# Shaping a nanobody to a Herbidospora glyoxalase-family protein

A binder at this site must pair with charged groups, exposed backbone and greasy side chains at once, and any polar atom it strips of water needs a new partner. The target is a glyoxalase/bleomycin resistance/dioxygenase family protein from Herbidospora, and the site combines strands with loops bearing prolines and polar residues. Every structure and binding outcome here comes from computation, and none from measurement.

Target sequence: MAHRSRLHAVSIDVPPDVHDRELAFWQGAVGREMPRLSAFPDFHRTTPPGAGISFIMQRLGEGAPGVHVDIHTDDLDAEVARLEGLGAVRETFTDNGWWIMRDPAGLRFCVLEDPPGTFGDDDSTLWE

Starting nanobody: QWQLVESGGGLVQAGGSLRLSCTASGFTVSSYVMGWYRQTAGNEREWVAFIDKKGRTIYADSVKGRFTISRDNAKNTVYLQMNSLKPEDTAVYYCAALAAGTNEPDHWGQGTPVTVSS

Predicted structure:
């Protein structure tokens, strides 16, 4: 069964005690406001023109600051299976319905399913 | 094929109530964050309310306490109950499904007009 995916975003992940300072720093560093997402209130985002990728800040409930990448797909089970075949392992299925996975080096990344019809030849890769 | 179909709009006097419905086909509303947006002439669409996969709700300040978003999974339908309507609530109301990590919906309904007369 064919499916699509794309590298969608890079996320800066920070706990609450440093979040506001980190947000201010990255807004200054990228020279753009990063508004809070009303539908996903732990997240701030900008999509710089010409970058081809979103830049996100995620407020963590706990843990150390980090960075991860997001993969978006039109078929979550198929994409997770494909990535497992490449050596990734599943870690957590989140309350919001996406997978946290680890790559072969142990780096965390997320795999998220978008609503149907959001992928095309010019912004995603077709698998199988 | 997916589709979102809004209904329930119309003309209502200030202080009145309306209930909007949004029925989805081709996907399951409980699998996504669902939202209501509205648009007045000459302006960008603005968000009104969201309901997430767990049923948690968020409202724009301008409608909080007056509007309620809800979901009926058996009917694959999202509702917006609008109470204590004001003339400034006059708009075309759109239902939408959101990709994770975005406020910009990729999937819209056709819209349902609401007019609130003074």
């Amino acid at each position: 069964m064919a499916h699509r995916s794309r590298l969608h975003a890079v996320s800066i992940d920070v706990p609450p005690d440093v979040h506001d300072r980190e947000l201010a720093f990255w807004q200054g560093a990228v020279g753009r406001e990063m508004p809070r997402l009303s539908a996903f209130p732990d997240f701030h985002r900008t999509t710089p023109p010409g970058a081809g990728i979103s830049f996100i800040m995620q407020r963590l409930g706990e843990g150390a600051p980090g960075v991860h990448v997001d993969i978006h797909t039109d078929d979550l089970d198929a994409e997770v299976a494909r990535l497992e075949g490449l050596g990734a392992v599943r870690e957590t299925f989140t309350d919001n319905g996406w997978w946290i996975m680890r790559d072969p080096a142990g780096l965390r990344f997320c795999v998220l399913e978008d609503p149907p019809g959001t992928f095309g030849d010019d912004d995603s890769t077709l698998w199988e | 094929q997916w589709q979102l179909v809004e209904s329930g709009g119309g003309l209502v006097q200030a202080g009145g109530s309306l209930r909007l419905s949004c029925t989805a086909s081709g996907f399951t509303v409980s699998s996504y964050v669902m939202g209501w947006y509205r648009q007045t002439a000459g302006n960008e669409r603005e968000w009104v309310a969201f309901i997430d996969k767990k049923g948690r709700t968020i409202y724009a300040d301008s409608v909080k306490g007056r509007f309620t978003i809800s979901r009926d999974n058996a009917k694959n339908t999202v509702y917006l109950q609008m109470n204590s309507l004001k003339p400034e609530d006059t708009a075309v109301y759109y239902c939408a499904a959101l990709a994770a990590g975005t406020n910009e919906p990729d999937h819209w309904g056709q819209g349902t007009p609401v007019t609130v007369s003074s």

Numbering runs sequentially along each chain, without an antibody scheme. At the start, the binder's first recognition loop, CDR1, meets target Phe40 and Asp114 to Pro116. CDR2 reaches target Ser38, Ala39, Pro41, Asp95 and Asn96, while CDR3 spans the site, touching target Leu37, Arg45, Trp98 and Thr118, among others. Each trial is built from, and compared with, the best design so far.

## 1. p.Lys53Leu and p.Asn103Asp

Together, p.Lys53Leu in CDR2 and p.Asn103Asp in CDR3 are expected to enhance affinity, and both are carried forward. Leu53 still rests against target Asn96 but lacks lysine's hydrogen bond to that residue's backbone. Asp103 keeps the hydrogen bonds to the backbone of target Ser38 and Ala39 and also bonds to the Ser38 side chain. A carboxylate suits a loop offering hydrogen-bond donors, although neither mutation can be credited alone.

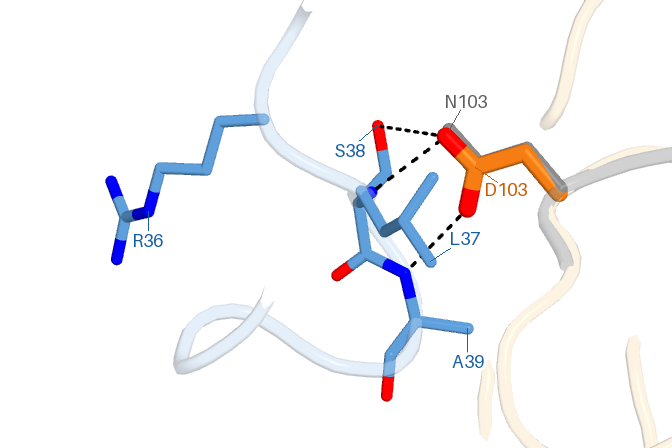
The p.Asn103Asp mutation, with the old side chain in gray, the new one in orange and target Arg36, Leu37, Ser38 and Ala39 in blue. Throughout, dashed lines are the polar contacts of just the one model drawn; the text counts only contacts that most of the models share.

## 2. p.Ala100Asn

The CDR3 mutation p.Ala100Asn is strongly disfavored by the calculation and is dropped. Alanine nestles against target Phe40, Trp98 and Leu112, whereas the asparagine variant cannot be placed reliably. A larger, polar side chain probably fits poorly among these hydrophobic neighbors.

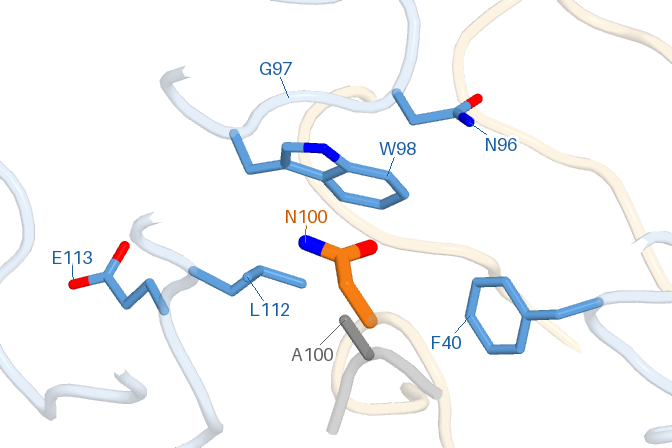
The p.Ala100Asn mutation near target Phe40, Trp98 and Leu112.

## 3. p.Thr102Arg

With p.Thr102Arg in CDR3, the nanobody is predicted to bind far more weakly, so threonine stays. Thr102 only grazes target Leu37, Ala39, Phe40 and Arg45, and the mutant yields no dependable complex. Crowding, or repulsion from the positive target Arg45, could be responsible.

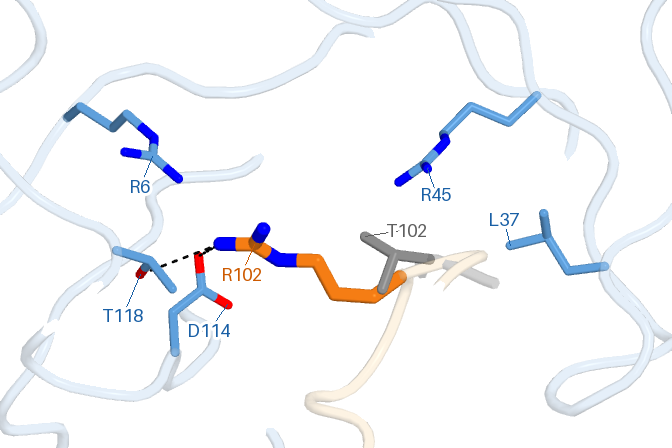
The p.Thr102Arg mutation with target Leu37, Arg45 and Asp114.

## 4. p.Asp106Ser

The calculation favors p.Asp106Ser in CDR3, and it joins the best design so far. Aspartate only brushes target Thr118, and serine is similarly loose against Pro115 and Thr118.

The larger changes lie elsewhere. The backbone of binder Ala100 gains a hydrogen bond to target Asp114, and binder Glu104 forms a salt bridge with target Arg45. Meanwhile, binder Ile58, Ala99 and Ala100 lose their packing against target Pro41, Asp114 and Phe40, respectively. Removing the charge may let the loop settle into better polar pairings.

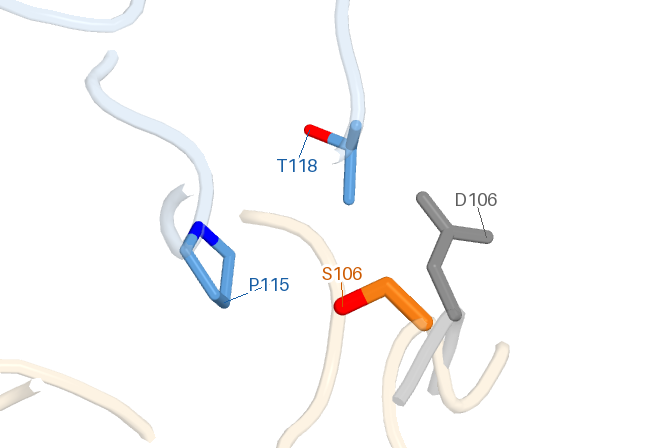
The p.Asp106Ser mutation beside target Pro115 and Thr118.

## 5. p.Lys54Arg and p.His107Ala

Combining p.Lys54Arg in CDR2 with p.His107Ala in CDR3 leaves predicted affinity about the same, and neither is kept. Arg54 adds a salt bridge to target Asp95, which lysine merely leans on. Ala107 gives up histidine's contact with target Pro115 and its hydrogen bond to the Pro116 backbone, while binder Ile58, Ala97 and Ala99 gain packing. Gains and losses may cancel, or both mutations may matter little.

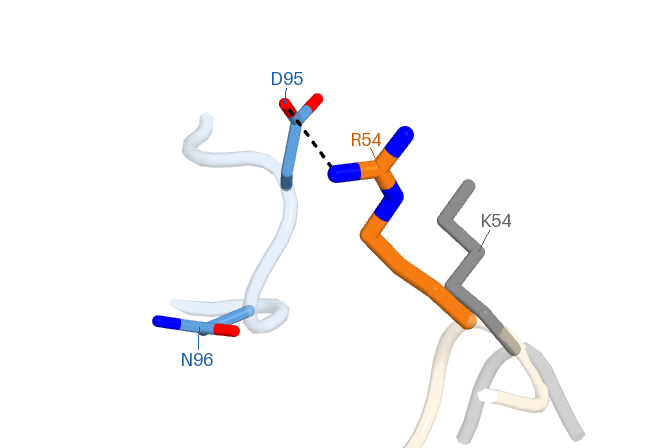
The p.Lys54Arg mutation beside target Asp95 and Asn96.

## 6. p.Phe27Glu

In CDR1, p.Phe27Glu is expected to reduce affinity and is set aside. Either side chain lies against target Pro116, but an aromatic face is generally a better partner for proline's ring than a carboxylate is. Binder Tyr32 also loses its hydrogen bond to target Glu113. New packing by binder Ile58, Ala99 and Ser106 apparently does not compensate.

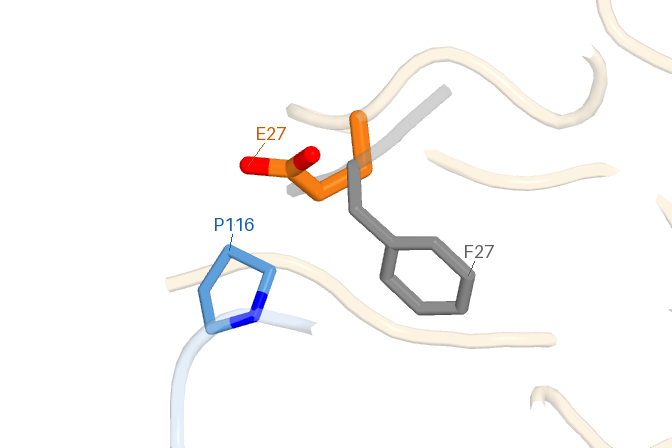
The p.Phe27Glu mutation next to target Pro116.

## 7. p.Leu53Val and p.Lys54Gly

The CDR2 pair p.Leu53Val and p.Lys54Gly gives a design predicted to bind more tightly, and both are retained. Leucine only skims target Asp95 to Gly97, whereas valine sits against Asn96 and Gly97. Gly54 replaces lysine's packing on target Asp95 with a hydrogen bond between the backbones, and binder Ile58 regains target Pro41. Smaller residues plausibly let the loops approach more closely, though their separate contributions are unknown.

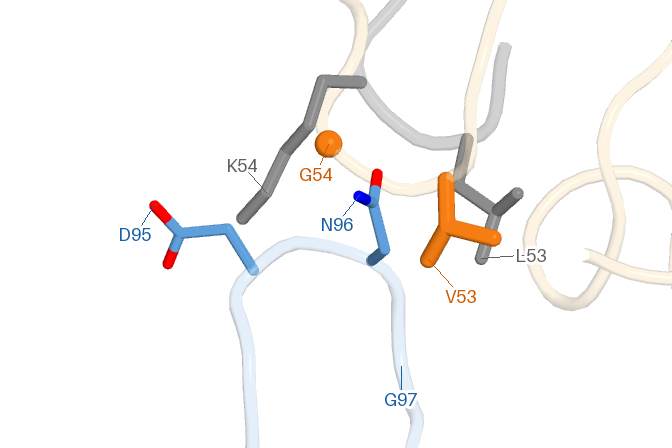
The p.Leu53Val and p.Lys54Gly mutations with target Asp95, Asn96 and Gly97.

## 8. p.Ser31Lys

Predicted affinity is essentially unchanged by p.Ser31Lys in CDR1, so serine remains. Ser31 has no lasting target contact, while lysine forms a salt bridge with target Glu113. Such a pair may only just repay the cost of displacing water and restraining a flexible side chain.

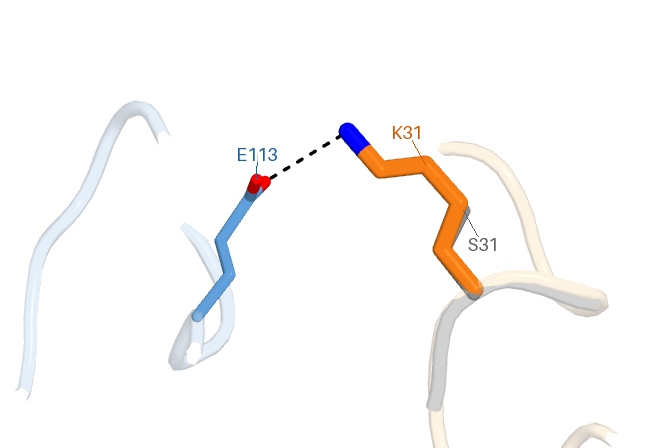
The p.Ser31Lys mutation near target Glu113.

## 9. p.Glu104Asp

The CDR3 mutation p.Glu104Asp is expected to enhance affinity and is adopted. Both acids form a salt bridge with target Arg45, but aspartate is shorter by a methylene group and may hold it with less loss of freedom. Binder Arg56 also gains a salt bridge to target Asp95, so some of the benefit could be indirect.

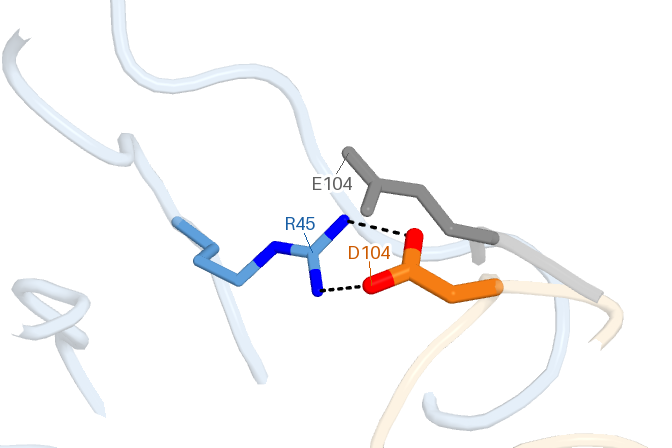
The p.Glu104Asp mutation beside target Arg45.

## 10. p.Arg56Ile and p.Asp104Glu

A design carrying p.Arg56Ile in CDR2 and p.Asp104Glu in CDR3 is predicted to bind much more weakly and is discarded. Binder Arg56 makes a salt bridge with target Asp95 and a hydrogen bond to Asn96, while isoleucine finds no steady partner. Glu104 keeps the bridge to target Arg45, which binder Thr102 now also touches. Reversing trial 9 probably explains part of the drop, and losing arginine's polar contacts may explain more.

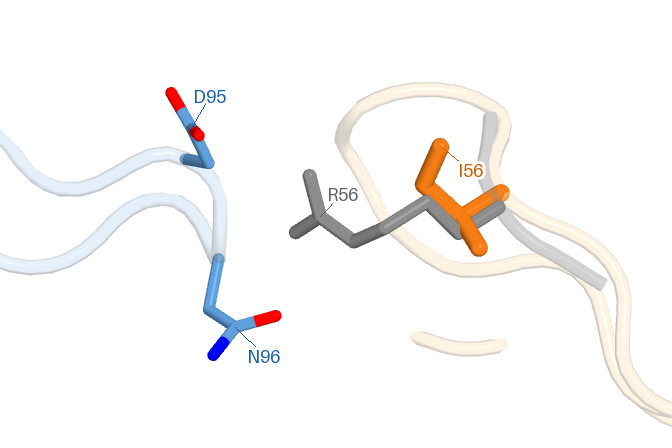
The binder's p.Arg56Ile mutation with target Asp95 and Asn96.

## 11. p.Phe50Asn

The calculation heavily disfavors p.Phe50Asn in CDR2, and phenylalanine stays. Its ring covers target Ser38 and Ala39, which asparagine scarcely reaches. Binder Trp47, in the framework, also loses its hydrogen bond to target Ser38, although binder Thr102 gains contact with target Arg45. The ring may both supply surface and steady its neighbor.

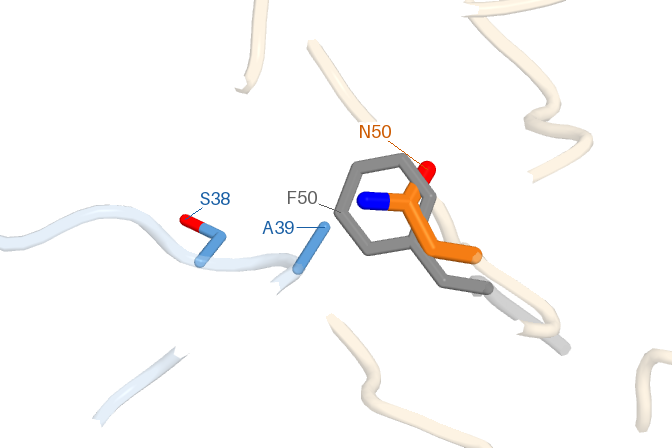
The p.Phe50Asn mutation next to target Ser38 and Ala39.

## 12. p.Val53Glu and p.Gly54Lys

Introducing p.Val53Glu and p.Gly54Lys into CDR2 is expected to reduce affinity, and neither goes forward. Glu53 keeps valine's contact with target Asn96 and adds a hydrogen bond to it, as does binder Asp52. However, Lys54 trades the backbone hydrogen bond with target Asp95 for simple packing, and binder Ile58 leaves target Ala39 and Pro41. A close backbone fit may be worth more here than extra side-chain bonds.

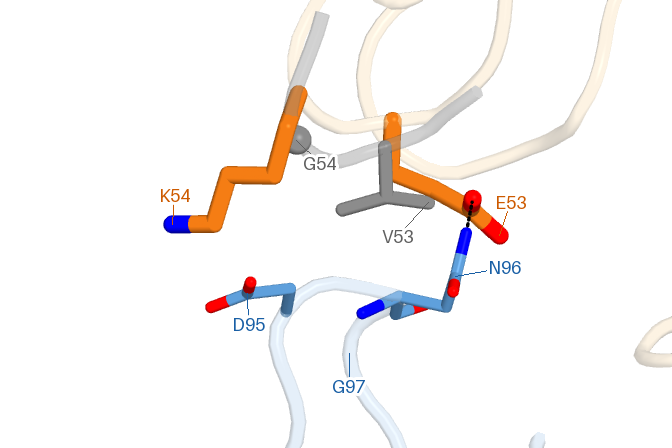
The p.Val53Glu and p.Gly54Lys mutations with target Asp95, Asn96 and Gly97.

## 13. p.Gly26Asp

The calculation is largely indifferent to p.Gly26Asp in CDR1, so glycine is kept. Both residues make only glancing contact with target Pro116, consistent with a position on the rim of the interface.

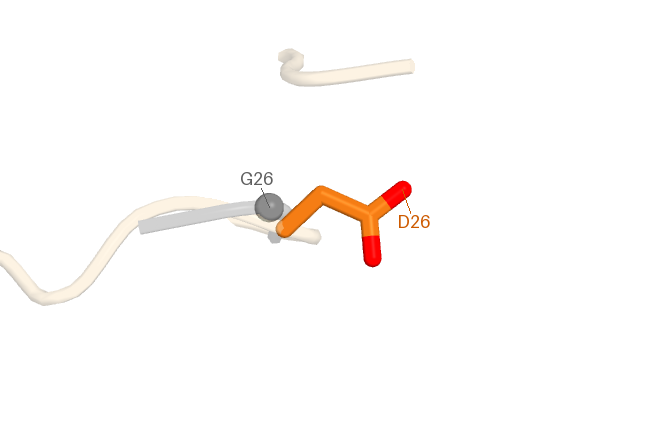
The p.Gly26Asp mutation, with no target residue close enough to be drawn.

## 14. p.Tyr32Trp and p.Val53Phe

Pairing p.Tyr32Trp in CDR1 with p.Val53Phe in CDR2 is expected to reduce affinity sharply, and both are dropped. Trp32 still lies along target Glu113 to Pro115 but lacks tyrosine's hydrogen bond to Glu113. Phe53 touches target Gly97 as well as Asn96.

Binder Trp2 and Ala99 gain packing, but binder Phe27 leaves target Pro116, and binder Arg56 loses its bonds to target Asp95 and Asn96. Either larger ring might be displacing useful neighbors.

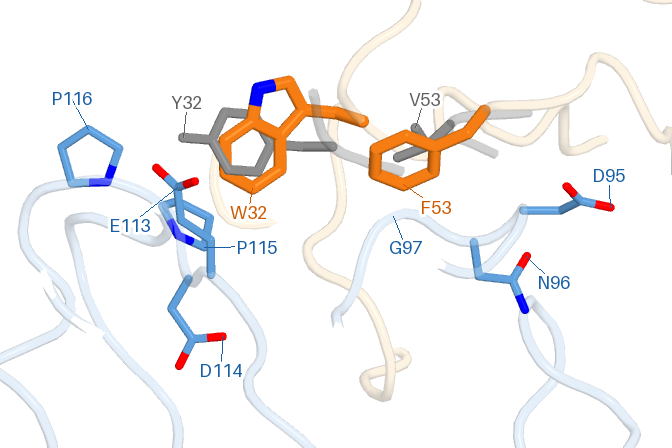
The p.Tyr32Trp and p.Val53Phe mutations with target Asp95 to Gly97 and Glu113 to Pro116.

## 15. p.Gly54Leu and p.Asp103Ile

The combination of p.Gly54Leu in CDR2 and p.Asp103Ile in CDR3 is strongly disfavored by the calculation and is not kept. Gly54 bonds to the backbone of target Asp95, and Asp103 to that of target Ser38 and Ala39. The mutant gives no trustworthy arrangement to inspect. Isoleucine's side chain cannot accept hydrogen bonds, and leucine may obstruct the backbone approach, so either could be at fault.

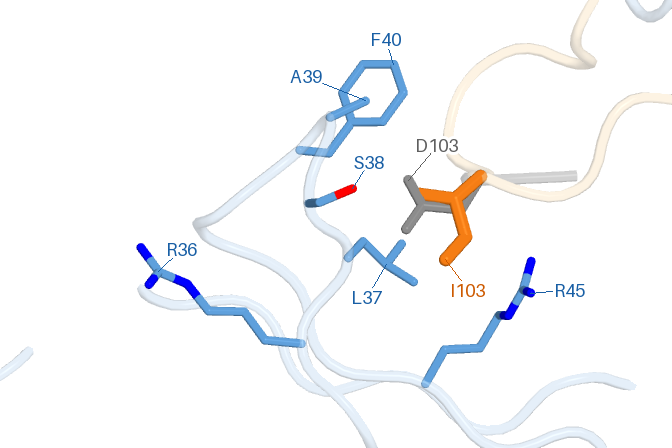
The p.Asp103Ile mutation near target Arg36 to Phe40 and Arg45.

## 16. p.Ser106Ile

With p.Ser106Ile in CDR3, the nanobody is predicted to bind about as tightly as before, and serine stays. Isoleucine rests on target Pro115 and Thr118, which serine hardly reaches. Their similar outcomes suggest that trial 4 owes more to removing aspartate than to adding serine.

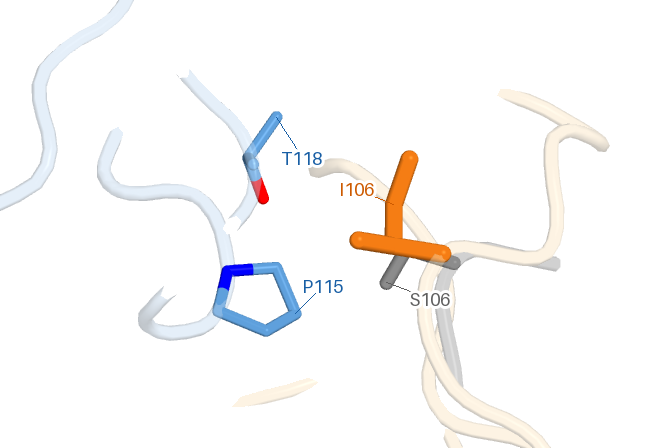
The p.Ser106Ile mutation beside target Pro115 and Thr118.

## 17. p.Gly101Leu

In CDR3, p.Gly101Leu is expected to enhance affinity and is retained. Glycine hovers by a hydrophobic patch, whereas leucine settles against target Phe40, Phe43, Ile56, Trp98 and Leu112. The Leu101 backbone and binder Thr102 gain hydrogen bonds to target Arg45, which loses its salt bridge with binder Asp104. Binder Ala99 also regains target Asp114. Burying the nonpolar patch is the likeliest source of the benefit.

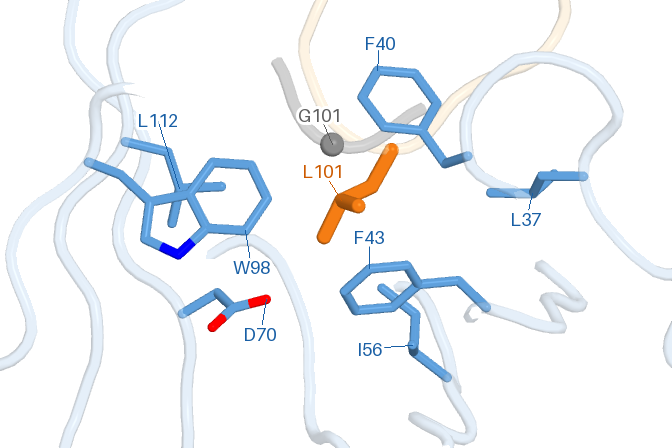
The p.Gly101Leu mutation among target Phe40, Phe43, Ile56, Trp98 and Leu112.

## The resulting design

The best design overall is that of trial 17, which is predicted to bind far more tightly than the start and has a confidently modelled interface. Relative to the start, it carries p.Lys53Val, p.Lys54Gly, p.Gly101Leu, p.Asn103Asp, p.Glu104Asp and p.Asp106Ser.

Final sequence: QWQLVESGGGLVQAGGSLRLSCTASGFTVSSYVMGWYRQTAGNEREWVAFIDVGGRTIYADSVKGRFTISRDNAKNTVYLQMNSLKPEDTAVYYCAALAALTDDPSHWGQGTPVTVSS

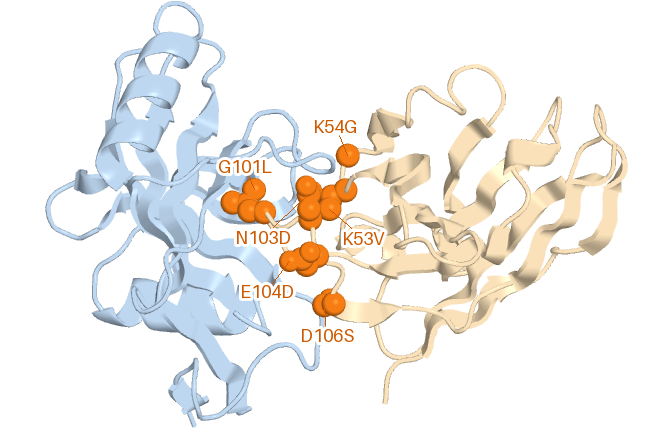
The final complex, with the target in pale blue, the binder in pale orange and side chains that differ from the start as orange spheres.

## What this target wants from a binder

In CDR3, the predictions favor a small alanine at 100 beside a leucine at 101 that covers the target's hydrophobic patch. They prefer threonine to arginine at 102, the shorter acid at 104 and an uncharged residue at 106. Aspartate at 103 appears to suit the backbone of target Ser38 and Ala39, though that evidence comes from paired mutations.

In CDR2, they favor aromatic Phe50 and, again from paired mutations, compact Val53 and Gly54 with Arg56 facing target Asp95 and Asn96. In CDR1, the favored designs keep Phe27 on target Pro116 and Tyr32 bonded to target Glu113.

The predictions argue against polar replacements at binder positions 27, 50 and 100, and against combinations that crowd CDR2 or remove its hydrogen bonds to the target's Asp95 backbone and Asn96 side chain. An added salt bridge at binder position 31, or extra packing at 106, brings no clear predicted gain.